# A nanobody against a parallel beta-helix protein: design notebook

The target is a right-handed parallel beta-helix repeat-containing protein from Haladaptatus, possibly one domain of a longer chain. In this fold the chain coils into stacked rungs, leaving strands and loops along its side.

Target sequence: MINASHVTVNGSGHTIKGRGVTDTTGVLVDNASGVSDVTIHSVRVVRWNRAIHVSNASSVTVRNVSAVRSTEGITVWNSSNVSIEHSRSARNLFGILVDNRSENVDYSTLHYYENQLNSTRGRGQVSS

The binder is a nanobody of 125 residues, numbered sequentially rather than by an antibody scheme.

Starting design: QVQLVETGGGLVQAGGSLRLSCAASGRTSGINAMAWFRQAPGTEREFVALIKRDGSTIYADSVKGRFVISRDNDKNMAYLQMNSLKSEDTAIYYCGAIYFDEDDDDEDSGPELYWGQGTQVTVSS

The site combines strand residues L97, V98 and T120 to Q125 with loops around R19 to D23, R47 to N49, R69 to E72, R91 to F94 and Q116 to L117. It offers three surfaces: a greasy patch (L93, F94, L97, L117), a polar patch (T22, N49, T71, with acidic E72), and a row of arginines (R19, R47, R69, R91). Structures and binding outcomes alike are computed from predicted complexes; nothing here is measured.

## 1. K52R and D106S

This design makes two changes, K52R in CDR2 and D106S in CDR3. Predicted binding is essentially unchanged, and the starting design stays the running best. K52 forms a salt bridge with the target's E72 while sitting near the like-charged R50. R52 does both and also rests against R50. D106 only grazes R47, and S106 has no steady contact. Keeping the positive charge beside E72 probably explains the small effect.

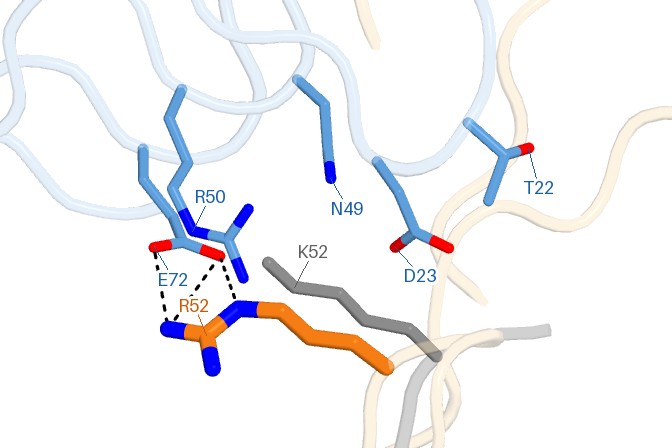
Close-up of K52R near target residues T22, D23, N49, R50 and E72, with the old side chain gray, the new one orange and the target blue. Each close-up shows one of several predicted models, with close polar atoms joined by dashes; the text counts only contacts that most of the models share.

## 2. I58T, I98L and F100Y

Three changes come together: I58T in CDR2, with I98L and F100Y in CDR3. The design ranks lower than the running best, which stays as it was. Before the changes, I58 lies against the target's L97, I98 against L93 and F100 against G20. The model finds no reliable placement for the new side chains, so their contacts can't be read. T58 offers less greasy surface to L97, which may contribute, but no single change can be blamed.

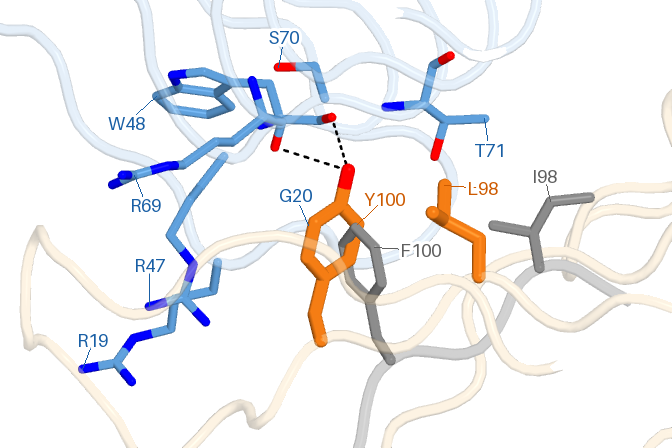
Close-up of F100Y and I98L near target residues R19, G20, R47, W48, R69, S70 and T71.

## 3. E107D and S109R

Both changes, E107D and S109R, sit in CDR3. The design is predicted to bind better and becomes the running best, carrying D107 and R109 forward. The local contacts don't explain this. S109 hydrogen-bonds to the target's R47 and, through its backbone, to R69; R109 merely brushes R69. Residue 107 shifts from a light touch on K17 to one on R69. P111 loses R69, while I58 gains contact with E72, F94 and G124, which may be where the benefit lies.

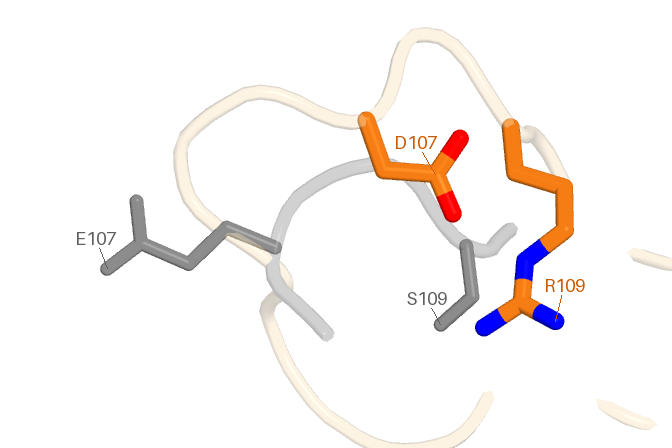
Close-up of E107D and S109R, the old binder laid onto the new pose, with no target residue close enough to be drawn.

## 4. T57D, F100I and D104E

Here T57D in CDR2 joins F100I and D104E in CDR3. The modelled interaction gets much weaker, and the running best stays. T57 pairs backbone to backbone with the target's Q125, F100 rests on R69 and S70, and D104 lightly meets R47 and R69. None of the replacements is placed with confidence. D104E keeps its charge, whereas T57D adds one beside the strand, a possible but unproven cause.

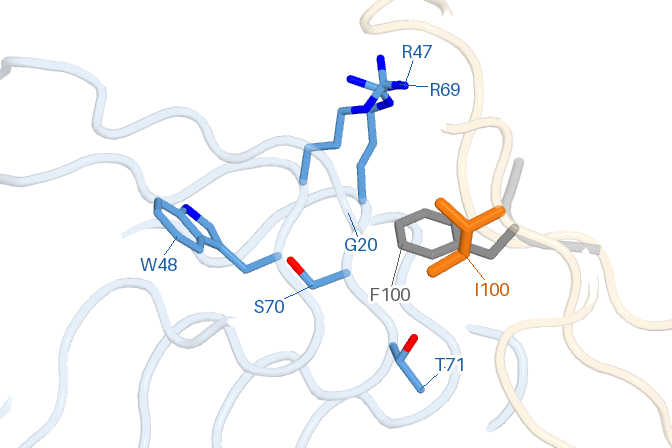
Close-up of F100I near target residues G20, R47, W48, R69, S70 and T71.

## 5. D103P, D107K and D108E

All three changes, D103P, D107K and D108E, fall in CDR3. Predicted affinity is higher, and P103, K107 and E108 join the running best. D103 gives up a salt bridge with the target's R19, and P103 instead makes a backbone hydrogen bond to R47. K107 gains a backbone hydrogen bond to R69. At 108, the backbone bond to R91 survives, but the salt bridge D108 made there is not seen for E108. The new backbone bonds may offset the lost charge pairs; the contacts don't settle it.

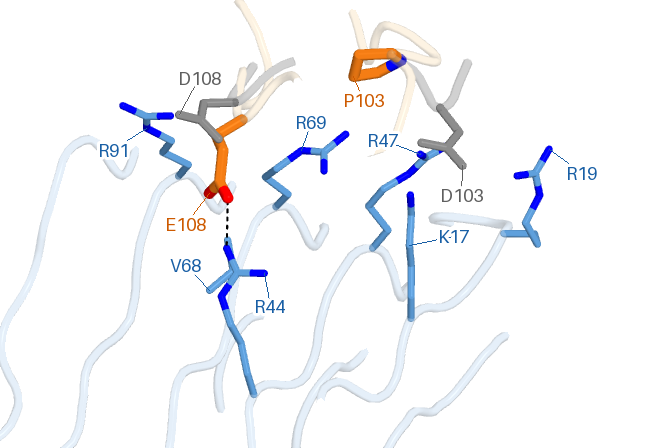
Close-up of D108E and D103P near target residues K17, R19, R44, R47, V68, R69 and R91.

## 6. E108Q and R109S

The changes are E108Q and R109S, neighbors in CDR3. Predicted binding is greatly reduced, so E108 and R109 remain. In the running best, their backbones hydrogen-bond to the target's R91 and R69 respectively. The altered loop has no dependable modelled position. Q108 is close to glutamate in size but uncharged, so losing a negative charge near R91 may matter, though R109S changed at the same time.

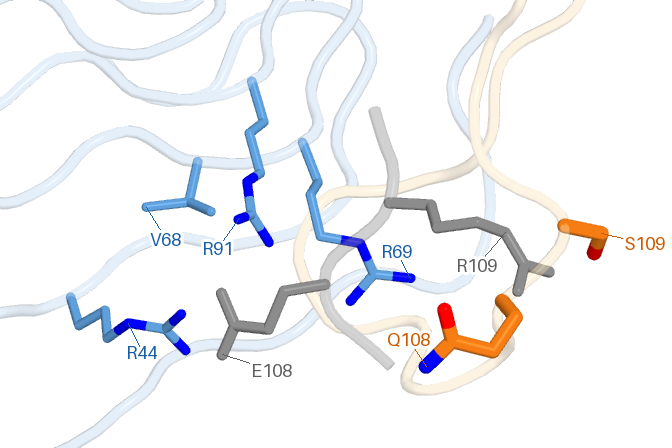
Close-up of E108Q and R109S, the variant laid onto the earlier design's pose, near target residues R44, V68, R69 and R91.

## 7. P103L, P111R and L113Y

This design alters CDR3 at three points: P103L, P111R and L113Y. It ranks far lower, and the running best is kept. P103 bonds through its backbone to the target's R47. P111 lies against N92 and L93 with a backbone hydrogen bond to Q116, which L113 also covers. The replacements have no trustworthy placement. R111 would bring positive charge close to R91, a plausible source of repulsion, but the three changes can't be separated.

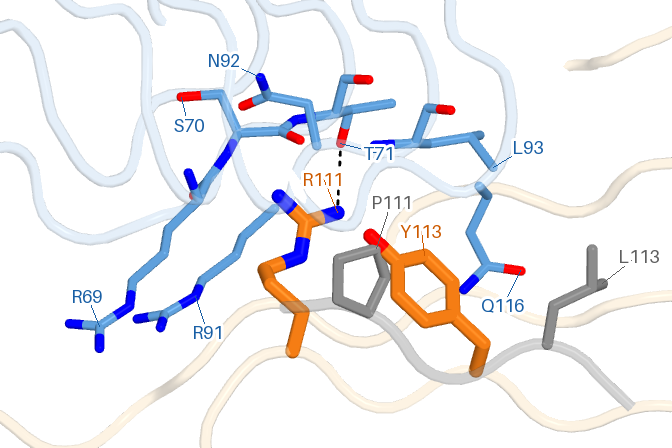
Close-up of P111R and L113Y near target residues R69, S70, T71, R91, N92, L93 and Q116.

## 8. K107D, E108Y and E112Y

K107D, E108Y and E112Y are the changes, again all in CDR3. The design is predicted to bind far worse, and the running best stands. Y108 gains plenty at the target's R69, with surface contact and hydrogen bonds, and also touches R47. It loses E108's backbone bond to R91, however, and D107 loses K107's bond to R69. Y112 makes no steady contact, and K52 and I58 lose contacts in CDR2. New contact at R69 apparently doesn't replace the acidic residue near R91, although the changes are joint.

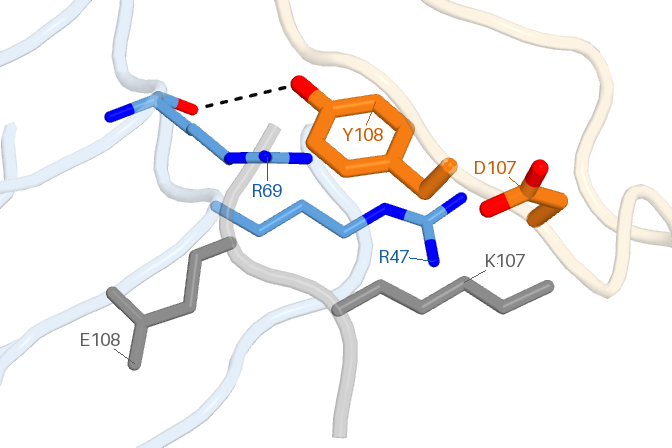
Close-up of E108Y and K107D, the old binder laid onto the new pose, near target residues R47 and R69.

## 9. K52M and E108G

One change is in CDR2, K52M, and one in CDR3, E108G. The computed interaction weakens sharply, leaving the running best in place. K52 hydrogen-bonds to the target's N49 and forms a salt bridge with E72; M52 only skims N49 and T71. G108 swaps the backbone bond to R91 for one to R69. Other CDR3 residues gain bonds to K17 and R69, yet the design still falls. Uncharged methionine can't replace the salt bridge to E72, a likely part of the loss.

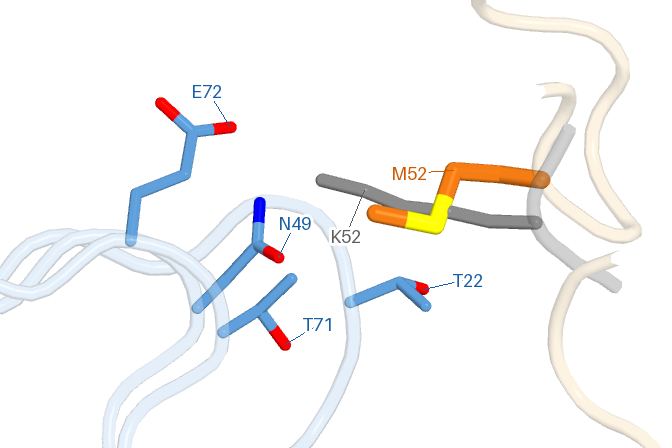
Close-up of K52M near target residues T22, N49, T71 and E72.

## 10. Y59F and K107R

The changes are Y59F, at the end of CDR2, and K107R in CDR3. Predicted affinity holds about level, and the running best is not replaced. Residue 59 pairs backbone to backbone with the target's R123 both before and after, so losing the tyrosine hydroxyl probably costs little. R107 lacks K107's backbone bond to R69, while E108 gains a salt bridge there. L113 loses its contact with Q116.

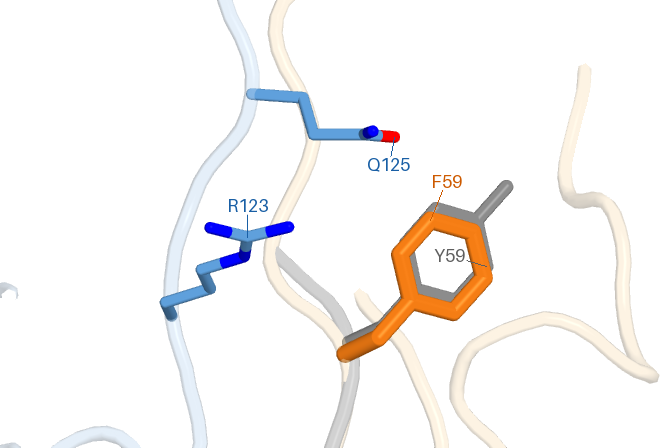
Close-up of Y59F near target residues R123 and Q125.

## 11. N32H and K52Y

This design pairs N32H in CDR1 with K52Y in CDR2. Its modelled interaction gets stronger, and H32 and Y52 enter the running best. N32 has only slight contact with the target's V21 and T22; H32 covers T22 and hydrogen-bonds to N49 and T71. Y52 exchanges the salt bridge with E72 for a hydrogen bond and spreads over T22, N49 and T71. A large aromatic ring that keeps a polar link to E72 seems to suit this patch, though the two changes share the credit.

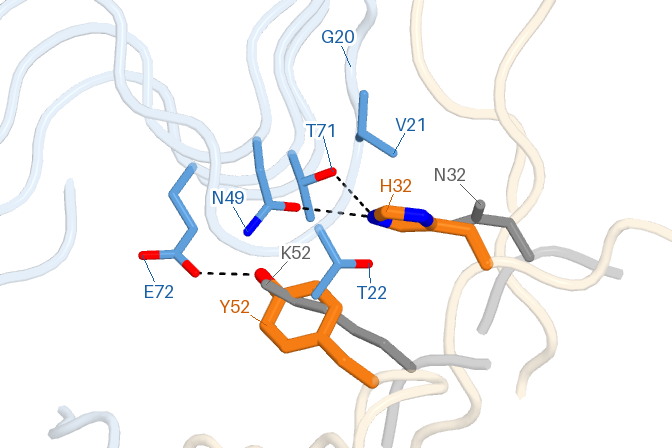
Close-up of K52Y and N32H near target residues G20, V21, T22, N49, T71 and E72.

## 12. T57L and F100N

T57L in CDR2 is combined with F100N in CDR3. The design ranks level with the running best, which is retained. L57 keeps the backbone pairing with the target's Q125 and adds side-chain contact. F100 covers G20, R47, S70 and T71; N100 gives that up for a side-chain hydrogen bond to the backbone of G20. H32 also gains V21 and T71, while D61 loses a salt bridge with R121. Gains and losses may simply balance.

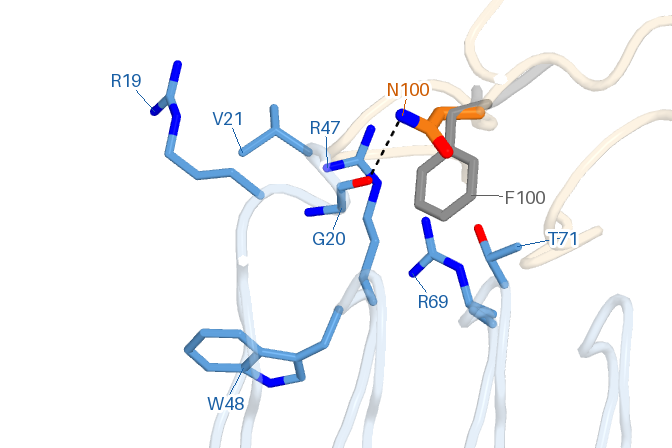
Close-up of F100N near target residues R19, G20, V21, R47, W48, R69 and T71.

## 13. L50I and G110R

L50I in CDR2 and G110R in CDR3 are changed together. Predicted binding is reduced, and the running best remains. I50 still meets the target's F94, as L50 does. G110 lightly touches R69 and R91, whereas R110 lies against R91 and hydrogen-bonds to the backbone of E114. I58 loses F94 and P111 loses R69. Placing one arginine against another may be unfavorable, despite the added bond.

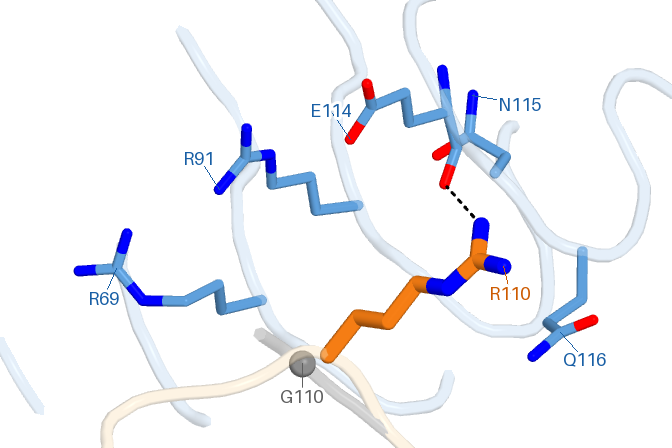
Close-up of G110R near target residues R69, R91, E114, N115 and Q116.

## 14. Y52K and I58L

Both changes, Y52K and I58L, are in CDR2. The design ranks far lower, so Y52 and I58 stay. K52 restores a salt bridge with the target's E72 but sits near R50 and loses Y52's contact with T22, N49 and T71. L58 still covers F94 and L97 and reaches R123 and G124, but no longer E72. L50 also loses F94. The salt bridge alone may not repay the lost aromatic surface, though I58L could share the blame.

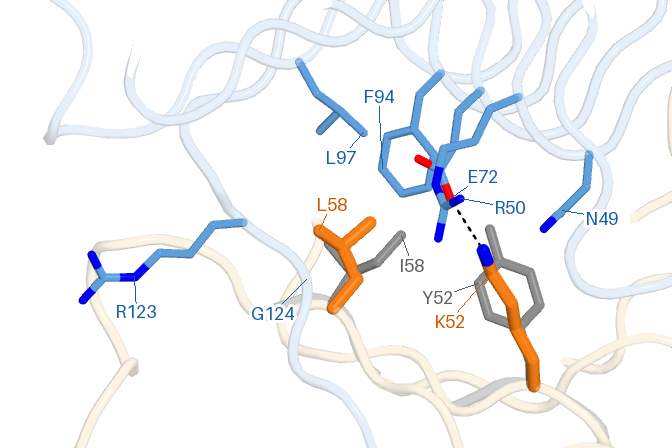
Close-up of I58L and Y52K near target residues N49, R50, E72, F94, L97, R123 and G124.

## 15. Y52I and I98Q

Y52I in CDR2 accompanies I98Q in CDR3. Predicted affinity is much lower, and the running best carries on. Y52 covers the target's T22, N49 and T71 and hydrogen-bonds to E72, while I98 sits on L93. Neither new side chain is modelled reliably. I52 has no polar group to offer E72, and Q98 puts a polar group against greasy L93; either mismatch could contribute.

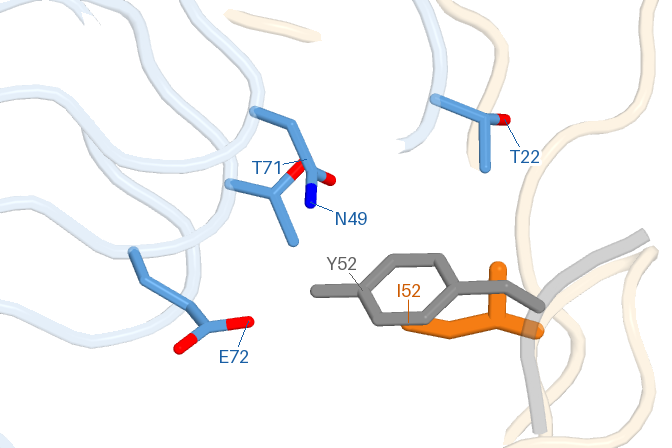
Close-up of Y52I near target residues T22, N49, T71 and E72.

## 16. H32M and D105Y

H32M in CDR1 is tried alongside D105Y in CDR3. The design is predicted to bind worse, and H32 is kept. H32 covers the target's T22 and hydrogen-bonds to N49 and T71; M32 only skims T22 and T71. Y105 loses a faint contact with R69. Y52 gains a hydrogen bond to N49, but P111 loses R69. Methionine's lack of hydrogen bonding is a reasonable partial explanation.

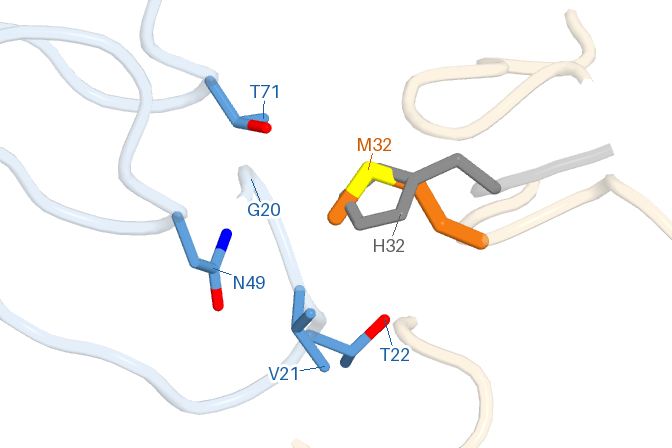
Close-up of H32M near target residues G20, V21, T22, N49 and T71.

## 17. H32L and P103E

The changes are H32L in CDR1 and P103E in CDR3. The modelled interaction gets weaker, and the running best is unchanged. L32 rests against the target's V21 and T22 but loses the hydrogen bonds to N49 and T71. E103 loses a slight contact with R47. Y52 and D54 both lose T22, although Y52 gains a bond to N49. Greasy contact seems a poor substitute for histidine's polar links, with P103E a possible contributor.

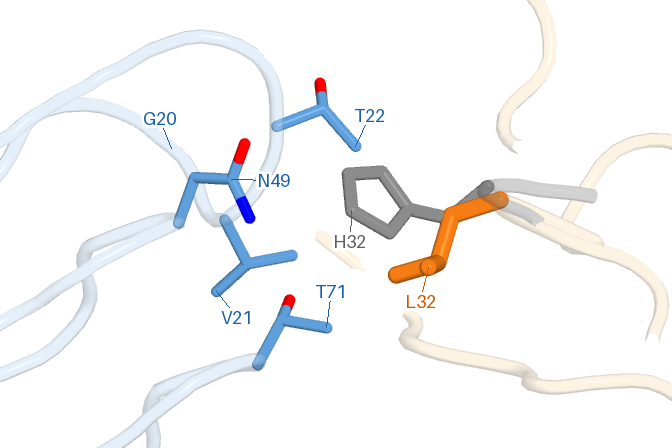
Close-up of H32L near target residues G20, V21, T22, N49 and T71.

## The overall best

The best design is the one from entry 11. Relative to the start it carries N32H, K52Y, D103P, E107K, D108E and S109R, and it is predicted to bind far better.

Final design: QVQLVETGGGLVQAGGSLRLSCAASGRTSGIHAMAWFRQAPGTEREFVALIYRDGSTIYADSVKGRFVISRDNDKNMAYLQMNSLKSEDTAIYYCGAIYFDEPDDDKERGPELYWGQGTQVTVSS

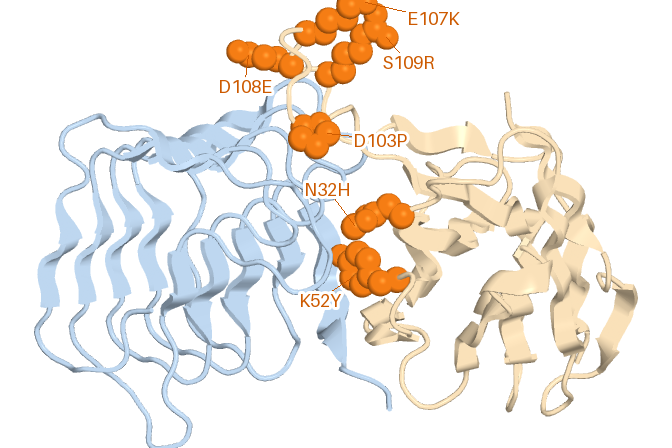
The whole final complex, target pale blue and binder pale orange, with the side chains that differ from the start as orange spheres.

## What this target wants from a binder

On the polar patch, the predictions favor Y52 with H32. Position 52 wants a broad aromatic side chain with a polar group for E72: methionine and isoleucine coincide with large losses, as does a return to lysine. Position 32 wants a side chain that hydrogen-bonds to N49 and T71, since methionine and leucine both rank lower.

On the greasy patch, I58, L50 and I98 cover F94, L97 and L93, with F37 and F47 nearby in the framework. Every replacement tried at 50, 58 and 98 comes with a loss, even the conservative ones, though always beside another change. Along the strand, backbone pairing from T57 and Y59 to Q125 and R123 matters more than the exact side chain. Leucine at 57 and phenylalanine at 59 are tolerated, while aspartate at 57 appears in a much weaker design.

Facing the arginines, the predictions favor an acidic residue at 108, near R91. Glutamine, tyrosine and glycine there all accompany large losses, though never alone. Proline suits 103 better than leucine or glutamate in the combinations tried. Arginine is best avoided at 110 and 111, yet R109 belongs to the best design, so positive charge isn't excluded throughout the loop. Position 100 is less clear: phenylalanine makes wide contact, but asparagine does about as well when paired with T57L.